# Minibinder substitutions against an inhibitor I9 domain-containing protein

The target was an inhibitor I9 domain-containing protein from a candidate division KSB1 bacterium.

Target sequence: MKRIYFILPLCLSLLMCSPQHKNETDNAVQKLDPRLRMVLQRPEQTAADTPLEVLIKFKAPLTPEQRAELANAGVNVQTTLGTIATATLARAAVLPAAKLDFVVYLEYAKEQKIAPDPVP

Starting binder sequence: SDAEEQMRAQLDFIKENRSKFSKEMRKIIDEYEKKLKEILAEAGGLSEDEVDRRFIKLMQEFAEKTRDAPKGDRALVLALLDAGVEEYANQ

Computed backbone of the complex, before any changes:
Amino acid sequence: MKRIYFILPLCLSLLMCSPQHKNETDNAVQKLDPRLRMVLQRPEQTAADTPLEVLIKFKAPLTPEQRAELANAGVNVQTTLGTIATATLARAAVLPAAKLDFVVYLEYAKEQKIAPDPVP
Amino acid sequence: SDAEEQMRAQLDFIKENRSKFSKEMRKIIDEYEKKLKEILAEAGGLSEDEVDRRFIKLMQEFAEKTRDAPKGDRALVLALLDAGVEEYANQ
């Protein structure tokens, strides 16, 4: 069996305190990058509908059903790369998204256009 | 070993996806690639545990160094770190 556990190293390594937390909210918070947690603690600068940019890691590539669950939770999935997705969501949707059992990790992302194209 | 297989999968990912990283990120990717190759070159003279420790430490440092990367670059970094890992509990 491979050492699959360390692919989540950012979250799990930093954690080290394992998923011993008892309630779903504590478990969900442990899936959040510290920067995302800090963003959630800030006073709201504008209306609550300002979307956050995030990266999400899943246990496996998303199924169509799981994509629907994310959409229902308020997560707008943009692109996927294997088990990683870029997405946007409202602040209020962060913890509900993190409570989904197929979601492993959420990370605050810097907003930026992405265009790694040496050719054109 | 499993670590060596993962490192080679990561090297393949870098080879196939280097152009997708931003110019600034490629410099960091090249440093990471070099260090992966160094571990692989030394692996024959190291125990499996020592290879594992070096690989895990390298991945942690790389993940931390790229934490502030723009969203697209960070997504590619996370996908790179996931390369070669079979994440099926069950198929």

Every structure and outcome here reflects how a prediction model saw the interface, and none was measured in a lab.

## Helix 3 and the loop facing target Arg35

The first mutant combined p.Lys20Ala, p.Arg67Lys and p.Glu86Asp. Binder Arg67 lay against target Arg35, while Lys20 and Glu86 had no lasting contact with the target. Due to these substitutions, the predicted interaction was severely undermined. The mutant could not be placed reliably. Lysine keeps arginine's charge but lacks its flat guanidinium group, which may have mattered, although the other substitutions could also have been responsible.

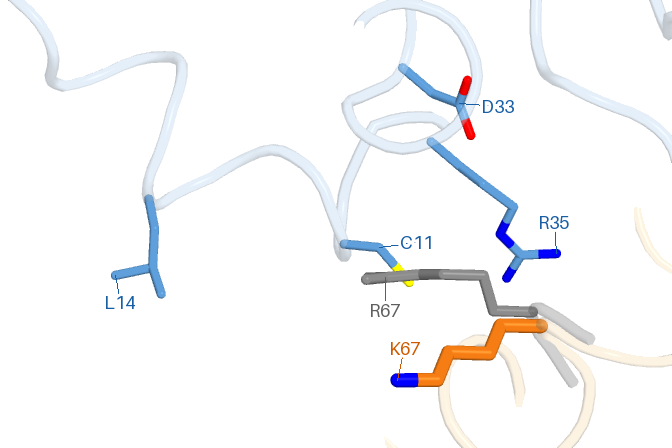
Binder p.Arg67Lys near target Asp33 and Arg35, with the old side chain in gray, the new one in orange and target residues in blue. Here and below, any dashes link polar atoms that lie close in one sampled model; the text counts only contacts that most of the models share.

The substitution p.Asp68Trp replaced a loop aspartate that formed a salt bridge with target Arg35. According to the structural model, it decreased binding. The tryptophan rested against Arg35 and the binder shifted, bringing its Val85 and Tyr88 onto target Phe6 and Ile4 but drawing its Lys71 off target Leu55. A bulky ring was probably a poor replacement for a small polar partner of the arginine.

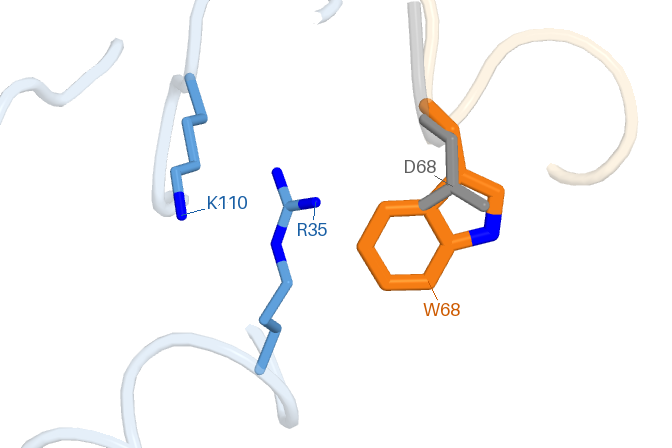
Binder p.Asp68Trp with target Arg35 and Lys110.

Another mutant carried p.Arg67Lys, p.Leu76Ala and p.Ala79Arg. Binder Arg67 met target Arg35, Leu76 leaned on target Leu81, and Ala79 grazed target Leu81 and Ile84. Relative to the running best, still the starting design, this was predicted to be a far poorer binder. No dependable binding arrangement emerged. A long, charged arginine beside those hydrophobic target residues was one plausible cause, though it was not tested alone.

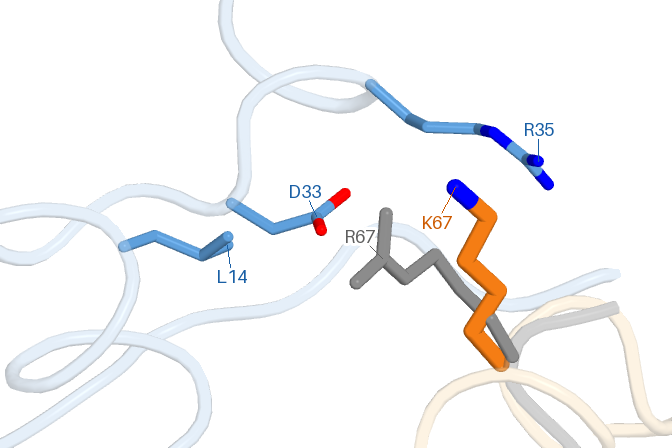
Binder p.Arg67Lys near target Asp33 and Arg35, with the mutant laid onto the earlier design's pose.

## Helix 1 and the start of helix 4

The substitution p.Asp2Trp altered a helix 1 residue that only brushed target Lys2 and Arg3. With this change, affinity was expected to fall sharply. The binder moved, and the tryptophan found no stable partner. Losing a negative charge near basic residues may have contributed, but so faint a contact did not explain so large an effect.

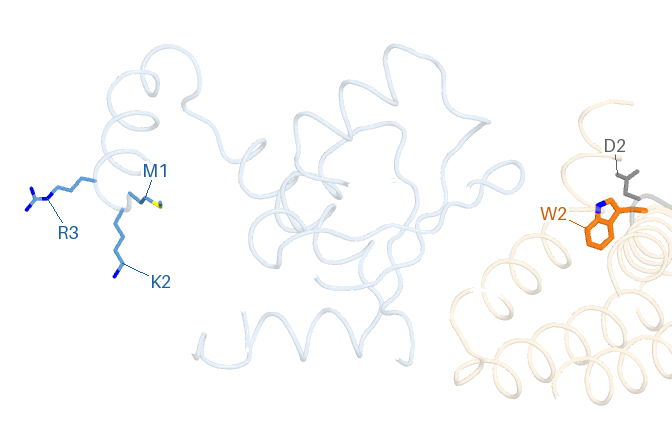
Binder p.Asp2Trp with target Met1, Lys2 and Arg3.

In helix 4, p.Lys71His replaced a well-connected lysine. It lay across target Glu53, Leu55, Thr86 and Ala109, formed a salt bridge with Glu53, and hydrogen-bonded to target Gln78 and, backbone to backbone, to target Lys110. After the substitution, the binder was modelled as holding on far more loosely than the running best. Its position became uncertain. Histidine's rigid polar ring perhaps could neither reproduce the lysine's reach nor offer the aliphatic surface that suited this site.

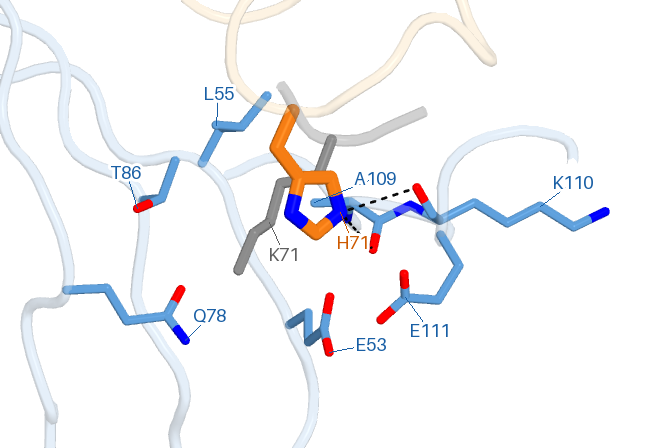
Binder p.Lys71His with target Glu53, Leu55, Gln78, Thr86 and Ala109.

The pair p.Ser19Phe and p.Lys20Trp changed helix 1 residues that made no consistent target contact. This mutant was predicted to bind much worse. The model gave no trustworthy placement for it. Adjacent aromatic groups might have disturbed the binder's own helices, but the contacts offered no explanation.

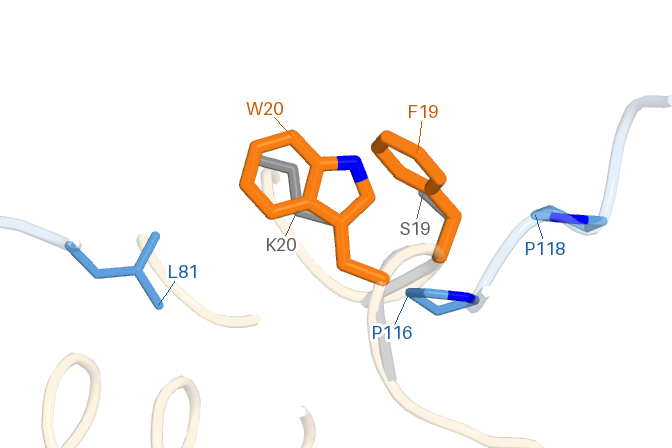
Binder p.Ser19Phe and p.Lys20Trp near target Leu81, Pro116 and Pro118, with the mutant laid onto the earlier design's pose.

## The target's N-terminus and strands

In helix 3, p.Asp52Ile replaced an aspartate with no regular partner on the target. Due to this substitution, the computed interaction was undermined. The binder settled differently, with Ile52 against target Tyr5 and binder Val85 against target Phe6. These added hydrophobic contacts did not account for the decline, and giving up an acidic side chain may have cost more than they supplied.

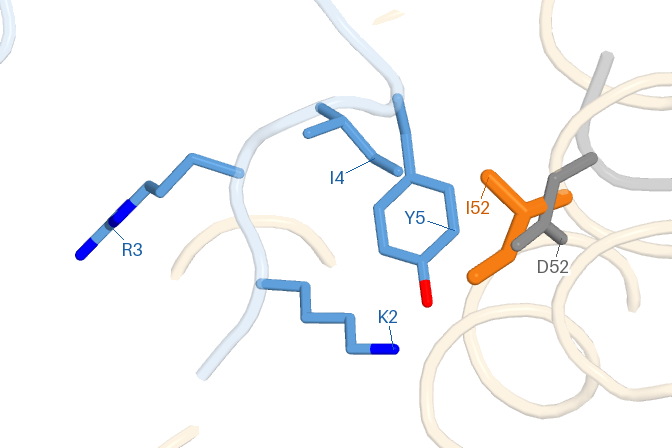
Binder p.Asp52Ile with target Lys2, Arg3, Ile4 and Tyr5.

The substitution p.Arg74Leu changed a helix 4 arginine that lay against target Leu55 and Glu107 and formed a salt bridge with the latter. According to the structural model, it greatly decreased binding. No well-defined complex was obtained. Leucine could in principle have met Leu55, but it had no charge to offer Glu107, suggesting that arginine's long stem and positive tip were needed together.

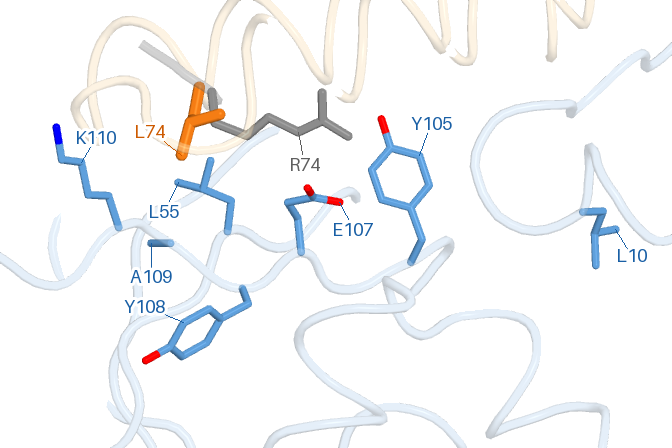
Binder p.Arg74Leu with target Leu55, Tyr105 and Glu107.

One mutant joined p.Gln6Glu, p.Gly72Ala and p.Ala75Val. Binder Gln6 skimmed target Ile7, Gly72 had no persistent contact, and Ala75 lightly touched target Leu55, Leu81, Ile84 and Thr86. Relative to the running best, the substitutions made a far poorer predicted binder. The docking was unreliable. Valine branches close to the backbone and may have sat awkwardly in the helix, and Gly72 may have needed to stay small, but these effects were not separated.

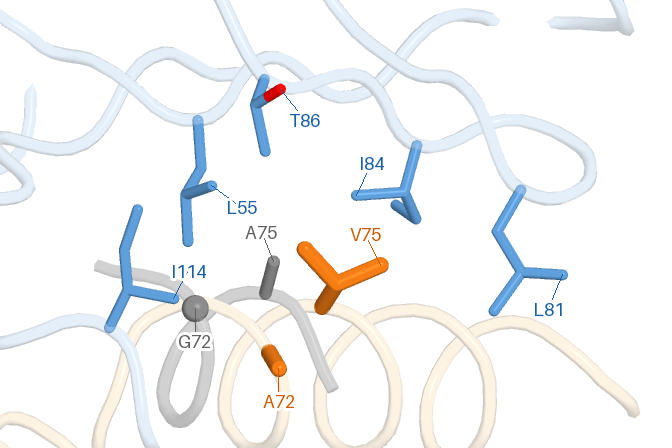
Binder p.Gly72Ala and p.Ala75Val with target Leu55, Leu81, Ile84 and Thr86.

Near the binder's N-terminus, p.Ala3Gly removed a methyl group that had no lasting target contact. With this substitution, affinity was expected to stay put. The binder shifted and the glycine just reached target Ile4, an apparently inconsequential contact. The starting design remained the running best.

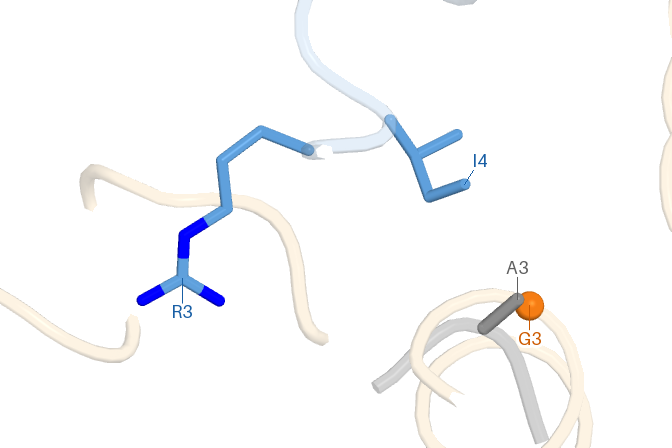
Binder p.Ala3Gly with target Arg3 and Ile4.

The substitutions p.Asp52Glu, p.Gly72Arg and p.Arg74Gln came together. Of the old residues, only Arg74 engaged the target consistently, through Leu55 and the Glu107 salt bridge. After these changes, the binder was predicted to hold on much more loosely than the running best. The model could not settle on where it sat. Neutral glutamine could not keep the salt bridge, echoing the leucine result, although a large side chain at position 72 may also have interfered.

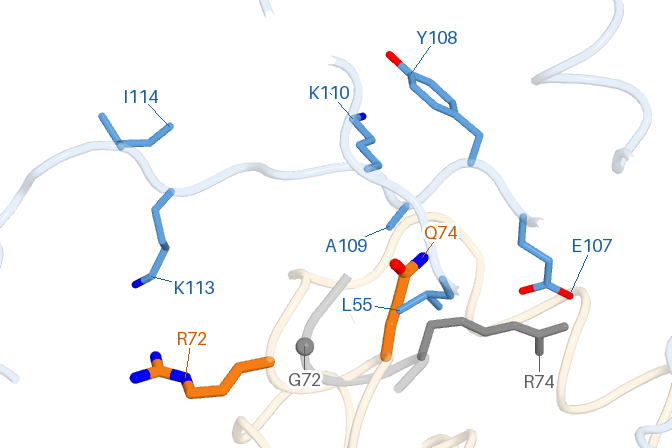
Binder p.Gly72Arg and p.Arg74Gln with target Leu55, Glu107, Lys110 and Lys113.

In helix 3, p.Asp52Glu was paired with p.Ala63Asp. Binder Asp52 had no regular contact, and Ala63 grazed target Leu10. The mutant was computed to bind the target better and became the running best, so both substitutions were carried forward. In a shifted arrangement, Glu52 lay against target Ile4 and Asp63 against target Ile7. Neither formed a salt bridge, so the gain may have come from the reseating of the binder, and neither could be credited alone.

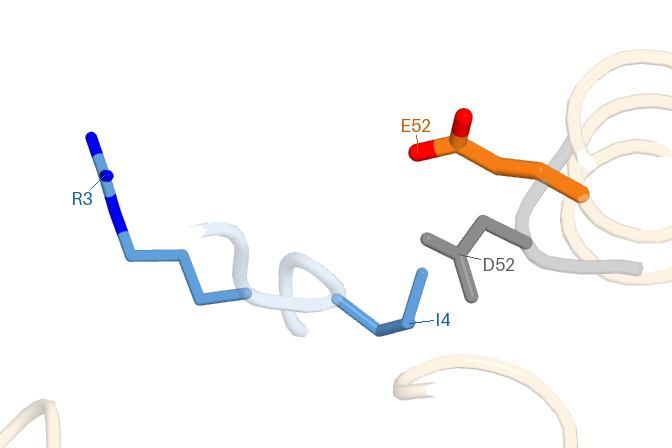
Binder p.Asp52Glu with target Arg3 and Ile4.

## Helix 4 and the patch around target Leu55

The substitution p.Ala75Leu enlarged a residue that only just reached target Leu55, Leu81, Ile84 and Thr86. Due to this change, the predicted interaction was reinforced, and the mutant became the running best. Leu75 nestled against all of those residues, as well as target Thr79 and Ala85. Binder Arg74 gained close contact with target Glu107, while Asp63 left target Ile7. Leucine probably filled a largely hydrophobic hollow that alanine had left open, and it branches farther from the backbone than the valine tried earlier.

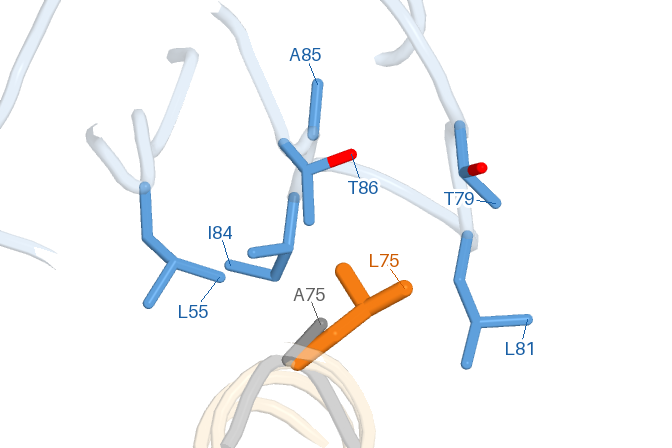
Binder p.Ala75Leu with target Leu55, Thr79, Leu81, Ile84, Ala85 and Thr86.

A further mutant combined p.Phe13Met, p.Arg74Leu and p.Leu78Ile. Binder Phe13 brushed target Leu81, Arg74 engaged target Leu55 and Glu107, and Leu78 rested on target Leu55 and Ile84. According to the structural model, the combination sharply decreased binding. No credible placement was found. Since p.Arg74Leu alone had done similar damage earlier, losing the salt bridge was probably enough, and little could be learned about the other substitutions.

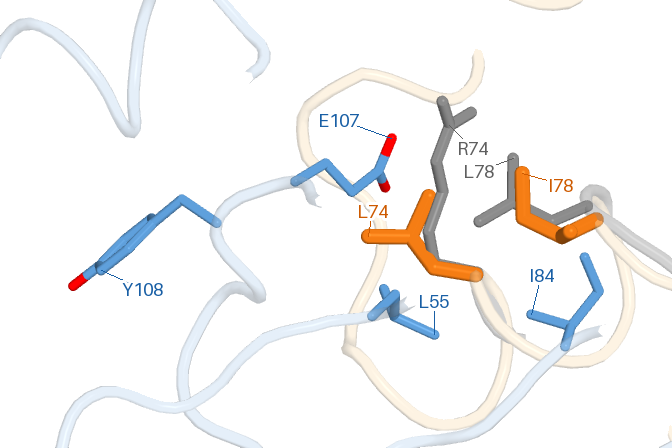
Binder p.Arg74Leu and p.Leu78Ile near target Leu55, Ile84 and Glu107, with the mutant laid onto the earlier design's pose.

The pair p.Leu78Tyr and p.Glu86Asp replaced the leucine lying on target Leu55 and Ile84 and a helix 5 glutamate that skimmed target Pro61, Gly82 and Thr83. Relative to the running best, the mutant was a far poorer binder in the prediction. Tyr78 kept Ile84 but left Leu55, leaning on and hydrogen-bonding to target Glu107, while Asp86 had no stable contact. The new bond may not have compensated for the lost hydrophobic fit, though p.Glu86Asp could have shared the blame.

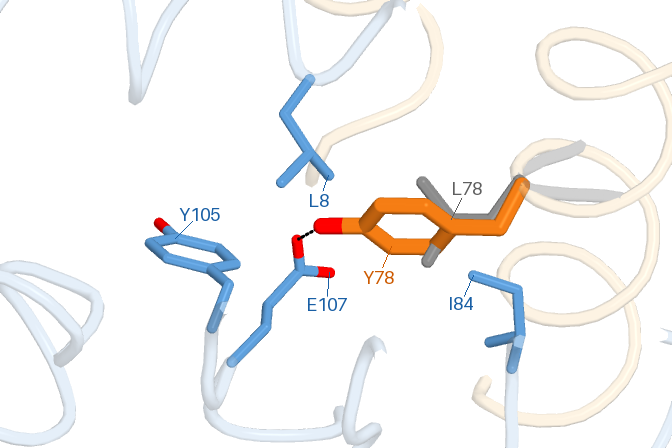
Binder p.Leu78Tyr with target Ile84, Tyr105 and Glu107, with the old binder laid onto the new pose.

The substitutions p.Ile56Met, p.Lys71Ile and p.Leu76Ala were made together. Binder Ile56 had no consistent contact, and Leu76 lay on target Leu81. Lys71 met target Glu53, Thr86 and Ala109, with a salt bridge to Glu53 and a hydrogen bond to target Gln78. With these changes, affinity was expected to increase, and all were carried into the new running best.

Ile71 gave up the polar bonds and sat against target Leu55, Thr86 and Ala109, while Ala76 only grazed Leu81 and Met56 remained uninvolved. The binder shifted, bringing its Lys20 onto target Leu81 and its Arg67 onto target Arg35, and loosening the fit of Arg74 against target Glu107. An aliphatic group at position 71 may have suited this surface in a way histidine had not, although its contribution was not isolated.

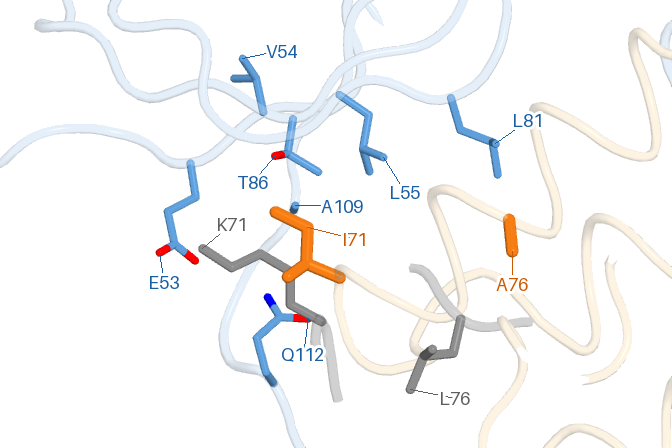
Binder p.Lys71Ile and p.Leu76Ala with target Glu53, Leu55, Leu81, Thr86 and Ala109.

## Helix 3, the loop and helix 4

In helix 3, p.Phe62Leu changed a residue with no sustained target contact. After the substitution, the binder was predicted to hold on about as tightly as the running best, which was retained. The leucine also stayed clear of the target, which probably explained the tolerance. A shift brought binder Asp63 near the like-charged target Glu107, without evident net cost.

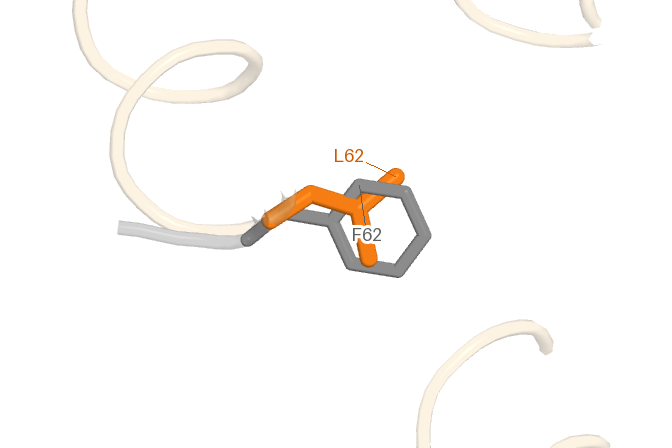
Binder p.Phe62Leu, with no target residue close enough to be drawn.

Another pair was p.Asp68Glu and p.Leu75Asp. Binder Asp68 formed the salt bridge with target Arg35, and Leu75 occupied the hollow lined by target Leu55, Thr79, Leu81, Ile84, Ala85 and Thr86. This mutant was modelled as binding much worse. Its position on the target was left unresolved. Burying a carboxylate among mostly nonpolar side chains was the likelier cause, since the other substitution preserved charge, but neither was tested alone.

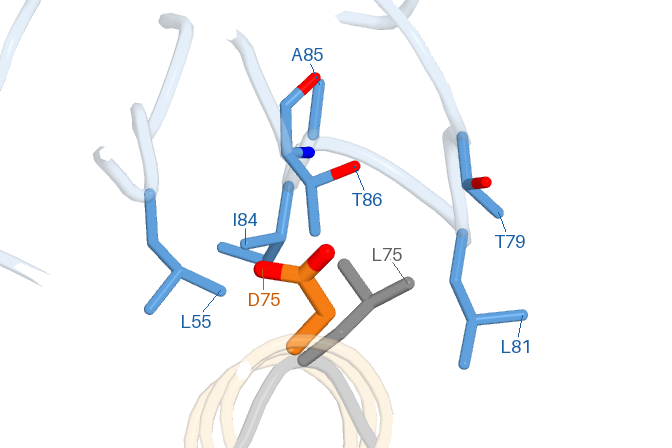
Binder p.Leu75Asp near target Leu55, Leu81, Ile84 and Thr86, with the mutant laid onto the earlier design's pose.

The substitutions p.Met56Ile, p.Gln60Pro and p.Asp68Asn were also combined. Binder Met56 and Gln60 had no regular target partners, whereas Asp68 paired with target Arg35. With these in place, the predicted interaction was essentially undisturbed, and the running best stood. Asn68 hydrogen-bonded to Arg35 and lay against target Lys110, Ile56 met target Tyr5, and Pro60 stayed out of contact. The binder shifted and its Arg67 came off Arg35. A small polar residue seemed able to serve at position 68 without a charge, at least in this combination.

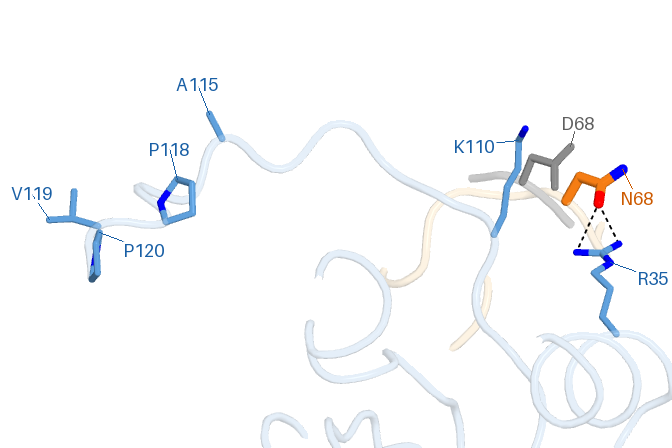
Binder p.Asp68Asn with target Arg35 and Lys110.

## The interface as a whole

The best design overall carried p.Asp52Glu, p.Ile56Met, p.Ala63Asp, p.Lys71Ile, p.Ala75Leu and p.Leu76Ala. It was predicted to bind far better than the starting design, with a confidently modelled interface.

Final binder sequence: SDAEEQMRAQLDFIKENRSKFSKEMRKIIDEYEKKLKEILAEAGGLSEDEVERRFMKLMQEFDEKTRDAPIGDRLAVLALLDAGVEEYANQ

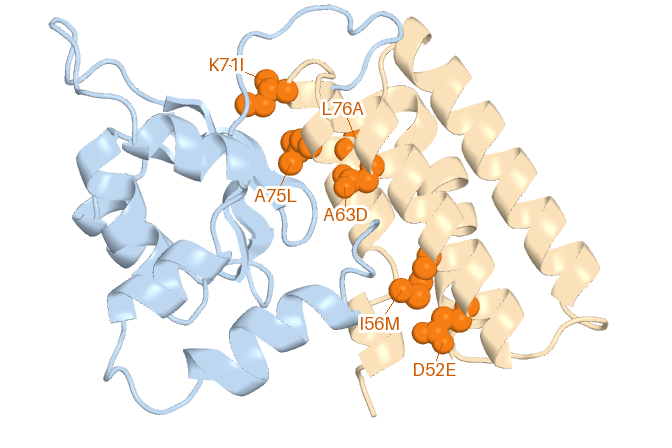
The whole final complex, with the target in pale blue, the binder in pale orange and side chains that differ from the start as orange spheres.

The predictions favored an aliphatic face on helix 4, set against the target's strands. Binder Leu75 filled the hollow between target Leu55, Leu81, Ile84 and Thr86, and was the only substitution shown to help on its own. Beside it, Ile71 covered target Leu55, Thr86 and Ala109, and Leu78 covered target Leu55 and Ile84. Binder Phe13, Lys20 and Ala79 gathered around target Leu81, while Pro70 rested on target Lys113.

Around that core, the predictions favored complementary polar groups. Position 74 appeared to need a long, positive side chain for target Glu107, and position 68 a small polar partner for target Arg35, either aspartate or possibly asparagine. Binder Arg67 formed salt bridges with target Asp33 and Glu107 and hydrogen-bonded to the backbone of target Tyr108, despite lying against the like-charged Arg35. Binder Asp82, never varied, formed a salt bridge with target Lys57 and a hydrogen bond with target Thr83.

The single substitutions argued against leucine at binder position 74, histidine at 71, tryptophan at 2 or 68, and isoleucine at 52. With less certainty, because they appeared only in combinations, the predictions also disfavored lysine at 67, larger residues at 72, valine or aspartate at 75, tyrosine at 78 and arginine at 79. Extra contacts with the target's N-terminus were no reliable guide, and the predictions more clearly favored filling the hydrophobic hollow while keeping binder Arg74 paired with target Glu107.